The surface this nanobody covers is made of loops, short strands and the edges of two helices, with nonpolar side chains lying among charged ones. It belongs to a ferrous iron transporter FeoA-like domain-containing protein from Mycobacterium. Every structure and effect described here comes from a predictive model, and real binding may differ.

Target sequence: MADLAPGTGAQIVAFAPAISADVANRLRHLGFRPGIQVTKLRTAPLGDPSVYRLLGYDTCLRKNEAAQIEIADQHDRVLP

Starting nanobody: EVQLVESGGGLVQAGGSLRLSCAASGFTSSDILMYWYRQAPGKEREWVAAITDDGDTKYADSVKGRFTISRDNSKNTVYLQMNSLKPEDTAVYYCNVFSFDDGYAADEYWGQGTQVTVSS

Residues are numbered sequentially along each chain, without an antibody numbering scheme. All mutations are in the binder, and each step is compared with the working design, the best so far. The starting nanobody has no reliably placed pose, so its contacts are unknown.

The first step is Y35→H + Y104→K, replacing tyrosines in CDR1 and CDR3. There is reason to expect that this makes binding weaker. The pose remains uncertain, leaving no contacts to explain why.

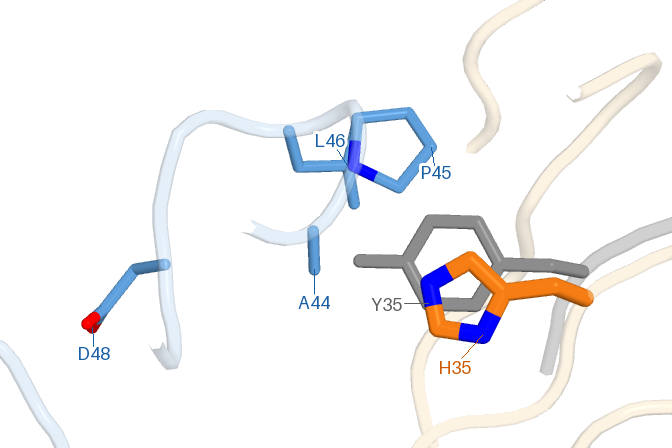
Y35→H near target A44, P45, L46 and D48, with the old side chain gray, the new one orange and target residues blue. Only one of the repeated predictions is pictured each time, with dashes for its possible hydrogen bonds; the discussion ignores those that don't recur across predictions.

Y35→S + A50→Y shrinks a CDR1 side chain and enlarges one in CDR2, neither with known contacts. The bottom line is poorer predicted binding. Again no dependable pose emerges to suggest a cause.

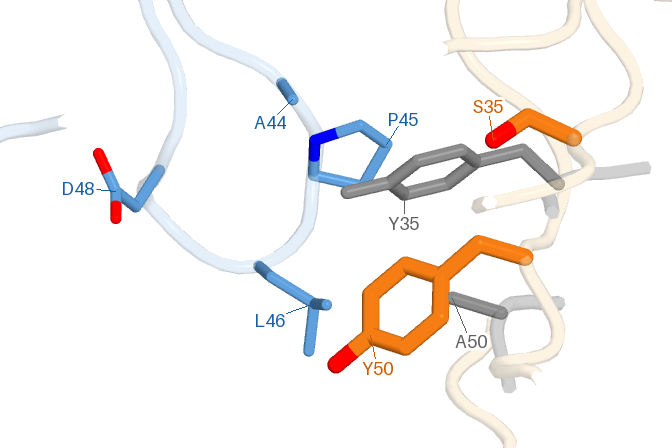
Y35→S + A50→Y near target A44, P45, L46 and D48.

A105→P + A106→P replaces two alanines in the still unplaced CDR3. Compared with the working design, it produces roughly equivalent predicted binding. Proline restricts the backbone, but the pose stays unresolved and the starting sequence is retained.

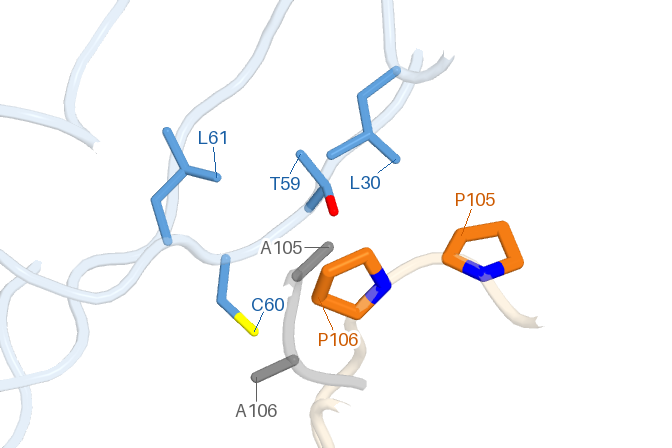
A105→P + A106→P near target L30, T59, C60 and L61.

L33→D + D107→G adds an acid to CDR1 and removes one from CDR3, at positions with no established contacts. The predicted outcome is an improvement, and this becomes the working design. A credible pose appears, with binder D33 forming a salt bridge to target R62 and binder G107 grazing target T59 and C60. Charge pairing and a more flexible loop could both contribute.

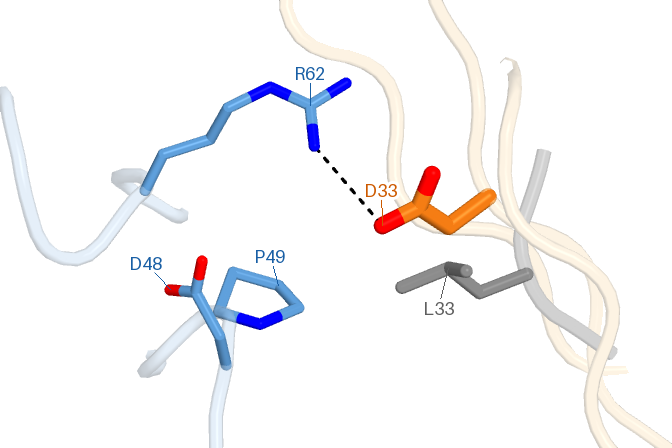
L33→D near target D48, P49 and R62.

F98→V alters a CDR3 ring that rests on target A44, P49, V51 and C60. We can expect much weaker binding. The model no longer places the binder with confidence, probably because valine is too short to cover this nonpolar patch.

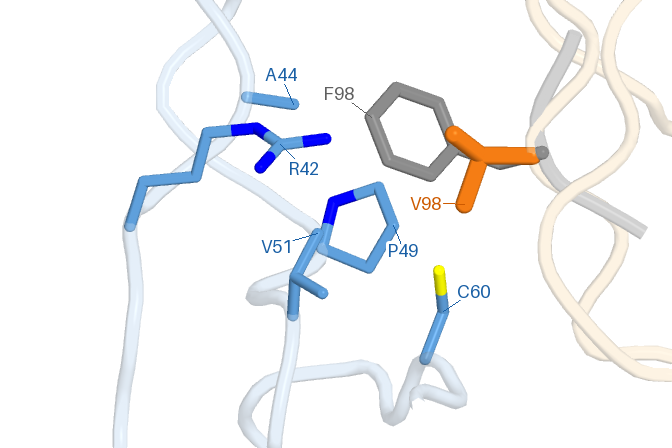
F98→V near target R42, A44, P49, V51 and C60.

Next comes Y35→F + F100→R. Binder Y35 lies against target A44 and P45 and hydrogen-bonds to the D48 backbone. Binder F100 covers target P49, C60, L61 and R62, while its backbone bonds to R26. In short, predicted binding is far poorer. The pose becomes unreliable, perhaps through losing the hydroxyl, putting a positive charge near two target arginines, or both.

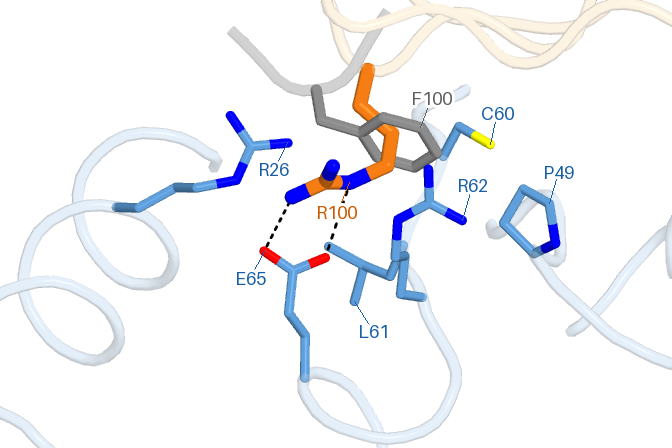
F100→R near target R26, P49, C60, L61, R62 and E65.

N96→W + S99→F changes two CDR3 residues that only brush the target, the first at R42 and the second at R26 and C60. Against the working design, it gives far looser modelled binding. No clear pose survives, suggesting that at least one ring does not fit.

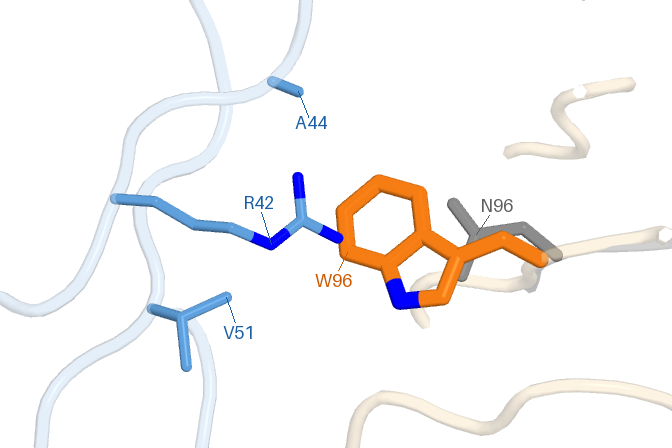
N96→W, laid onto the earlier pose, near target R42, A44 and V51.

M34→S changes a CDR1 residue with no lasting target contact. The computed result is improved engagement, and the mutation is kept. Serine makes no steady contact either, so any benefit is presumably indirect, perhaps through the shape of CDR1.

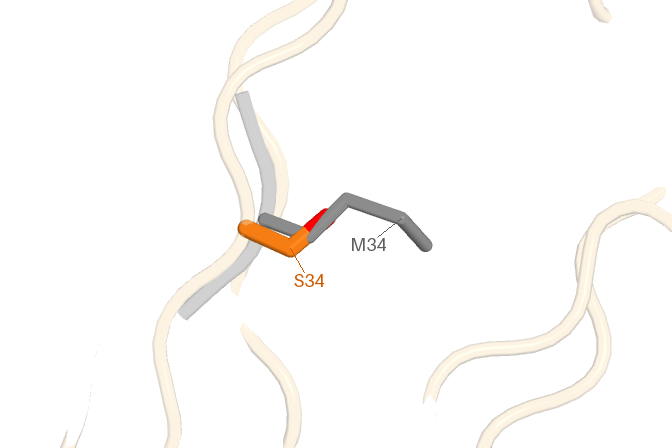
M34→S, with no target residue close enough to draw.

F100→W + G103→Y enlarges two CDR3 residues: F100 sits on target P49, C60, L61 and R62, and G103 skims L30. There is reason to expect weaker binding. Binder W100 keeps only P49 and R62, while Y103 reaches target H29 and L30 and binder D101 pairs with R26. However, binder D31 and D33 lose their salt bridges to R62, and Y35 its bond to D48. The added bulk seems to cost more than it brings.

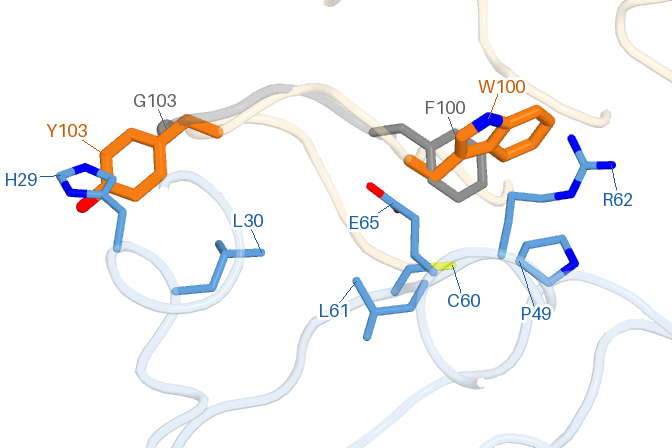
F100→W + G103→Y near target H29, L30, P49, C60, L61, R62 and E65.

In T52→S + F100→Y + A105→V, only F100 starts with steady contacts, the same four as before, while T52 in CDR2 and A105 have none. The bottom line is improved predicted binding, and all three mutations carry forward.

The pose shifts. Binder V105 now packs against target P49, C60 and L61 and makes a backbone hydrogen bond to R26. Y100 retains P49 and R62, and S52 just reaches L46. Binder D33 settles against target L46, Y104 against R26, and K58 bonds to the P45 backbone. Both salt bridges to R62 and the Y35 bond to D48 disappear. Broader packing plausibly outweighs these losses, though no single mutation can be credited.

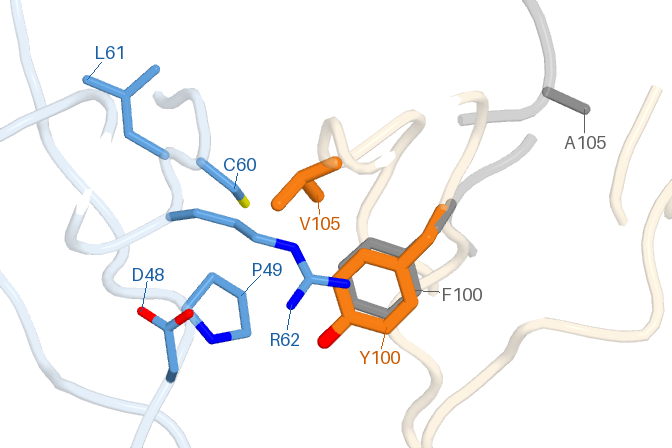
F100→Y + A105→V, with the old binder laid onto the new pose, near target D48, P49, C60, L61 and R62.

I32→R + D53→S changes CDR1 and CDR2 residues that make no persistent target contact. Relative to the working design, it produces tighter predicted binding and is adopted. Neither new residue holds a contact, so the interface does not explain the gain.

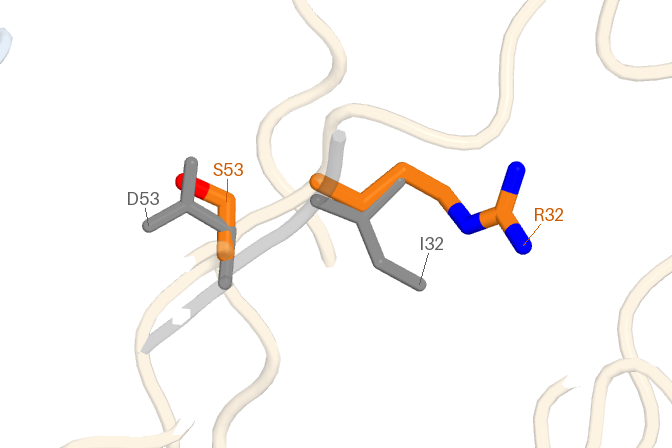
I32→R + D53→S, with no target residue close enough to draw.

S30→D + Y104→F pairs a CDR1 position that has no steady contact with a ring lying on target V23, R26 and E65. The predicted outcome is essentially no change, and the working design stays. D30 finds no partner and F104 keeps all three, suggesting that the hydroxyl adds little.

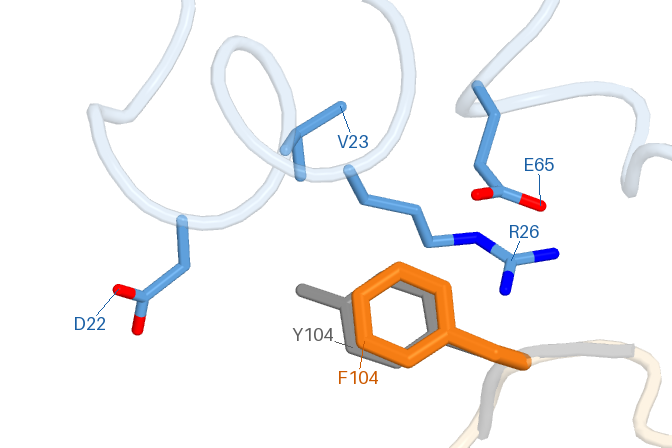
Y104→F near target D22, V23, R26 and E65.

V105→K replaces the valine that packs against target P49, C60 and L61 and whose backbone bonds to R26. We should expect much weaker binding. Lysine holds no steady contact and the pose moves. Binder D31 and S53 gain polar links to target R62, and Y100 to R26, but binder D33 leaves L46, Y37 leaves P45, and G103 loses its bond to R62. A long, charged side chain probably cannot settle into the valine's nonpolar site.

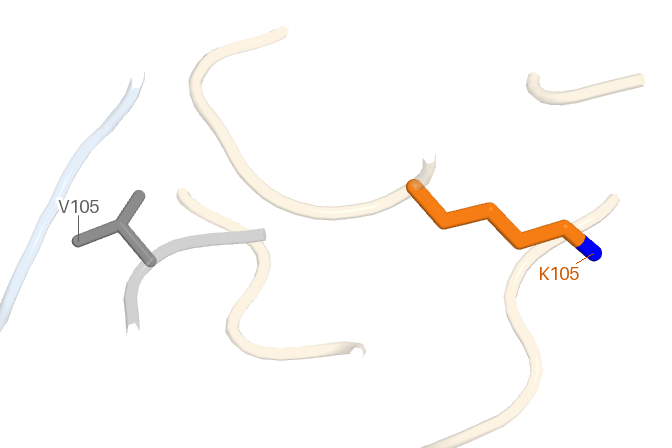
V105→K, with the old binder laid onto the new pose and no target residue close enough to draw.

Y100→W + G103→V alters the ring on target P49 and R62 and the glycine whose backbone bonds to R62. The upshot is far poorer predicted binding. In a shifted pose, W100 keeps its partners and adds a backbone bond to target R26, while V103 meets R26, H29 and L30. Binder Y104 loses R26 and E65, and V105 its hydrogen bond. Enlarging these two positions together again appears to disrupt neighboring contacts.

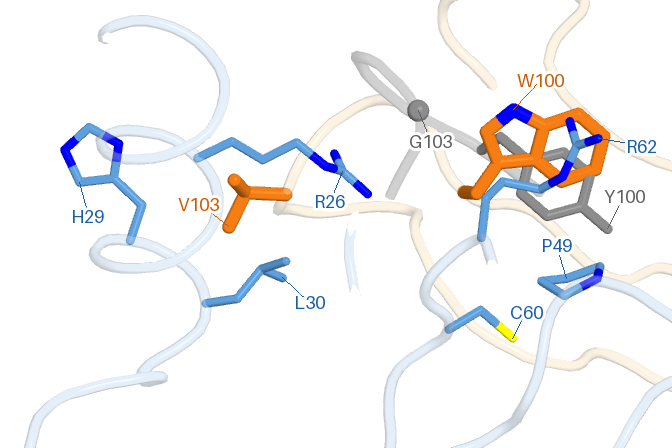
Y100→W + G103→V, with the old binder laid onto the new pose, near target R26, H29, L30, P49, C60 and R62.

Y35→F, now alone, removes the hydroxyl from a ring resting on target P45 and L46. It produces modelled binding about equivalent to the working design's, and is not adopted. Phenylalanine keeps both contacts, so the ring seems sufficient here. The hydroxyl may have mattered in the earlier pose, when Y35 still bonded to target D48.

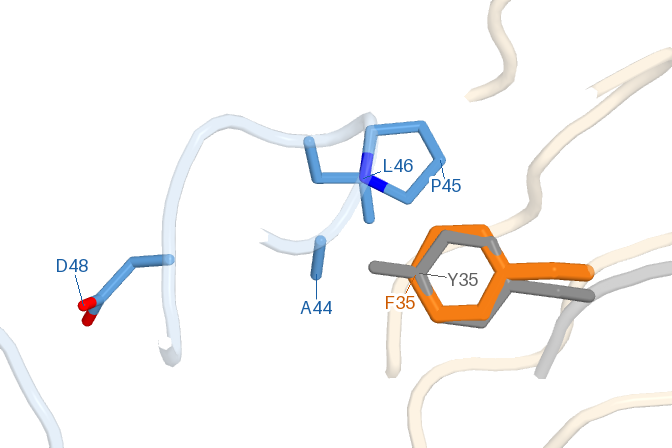
Y35→F near target A44, P45, L46 and D48.

Y104→F + V105→Y changes the ring on target V23, R26 and E65 and the valine on P49, C60 and L61. The predicted outcome is a large loss. F104 keeps its contacts, while Y105 retains the backbone bond to R26 but packs only against C60. Binder Y37, K58 and F98 also lose packing with target P45, L46 and V51, respectively. Since Y104→F appeared tolerated earlier, the bulky tyrosine at 105 is the likelier cause.

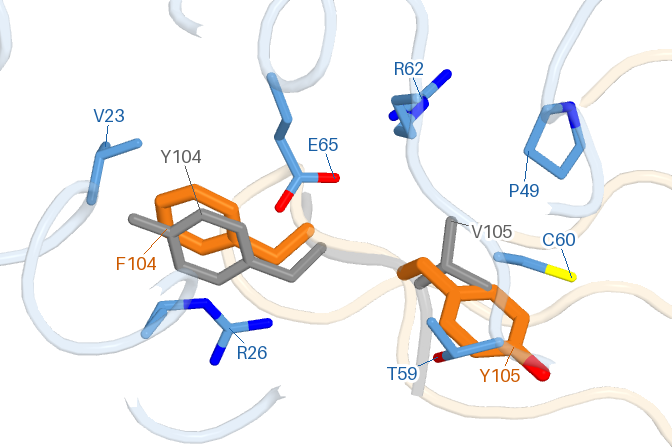
Y104→F + V105→Y near target V23, R26, P49, T59, C60, R62 and E65.

The best design overall carries I32→R + L33→D + M34→S + T52→S + D53→S + F100→Y + A105→V + D107→G. It is predicted to bind far better than the start, with moderate confidence in its interface.

Final nanobody: EVQLVESGGGLVQAGGSLRLSCAASGFTSSDRDSYWYRQAPGKEREWVAAISSDGDTKYADSVKGRFTISRDNSKNTVYLQMNSLKPEDTAVYYCNVFSYDDGYVAGEYWGQGTQVTVSS

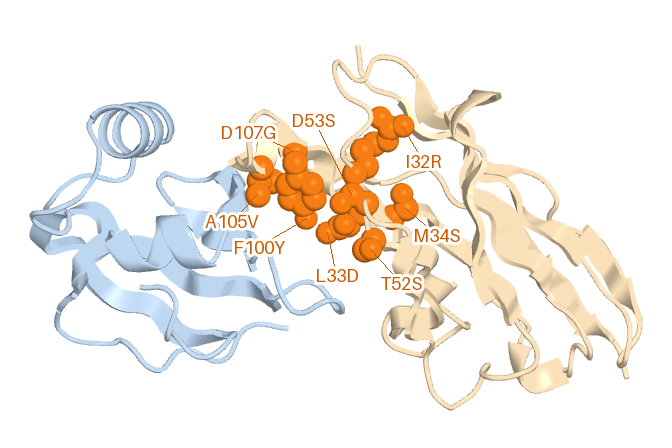
The final complex, with the target pale blue, the binder pale orange and side chains that differ from the start as orange spheres.

For this target, the predictions favor well-fitted nonpolar packing around its P49, V51, C60 and L61, supplied by an aromatic ring at binder 98 and a compact hydrophobic residue such as valine at 105. Tyrosine at 100 covers target P49 and R62, and either tyrosine or phenylalanine suits 104, against V23, R26 and E65. The target's P45–L46 loop takes either ring at binder 35, supported by D33, Y37, W47, A50 and K58. Polar links complete the modelled interface: the backbones of binder G103 and V105 bond to target R62 and R26, and binder E108 pairs with R42.

The predictions argue against shrinking binder 98, placing lysine or tyrosine at 105, or enlarging 100 and 103 together. Arginine at 100 and large rings at 96 and 99 are also suspect, though each was tried only in combination.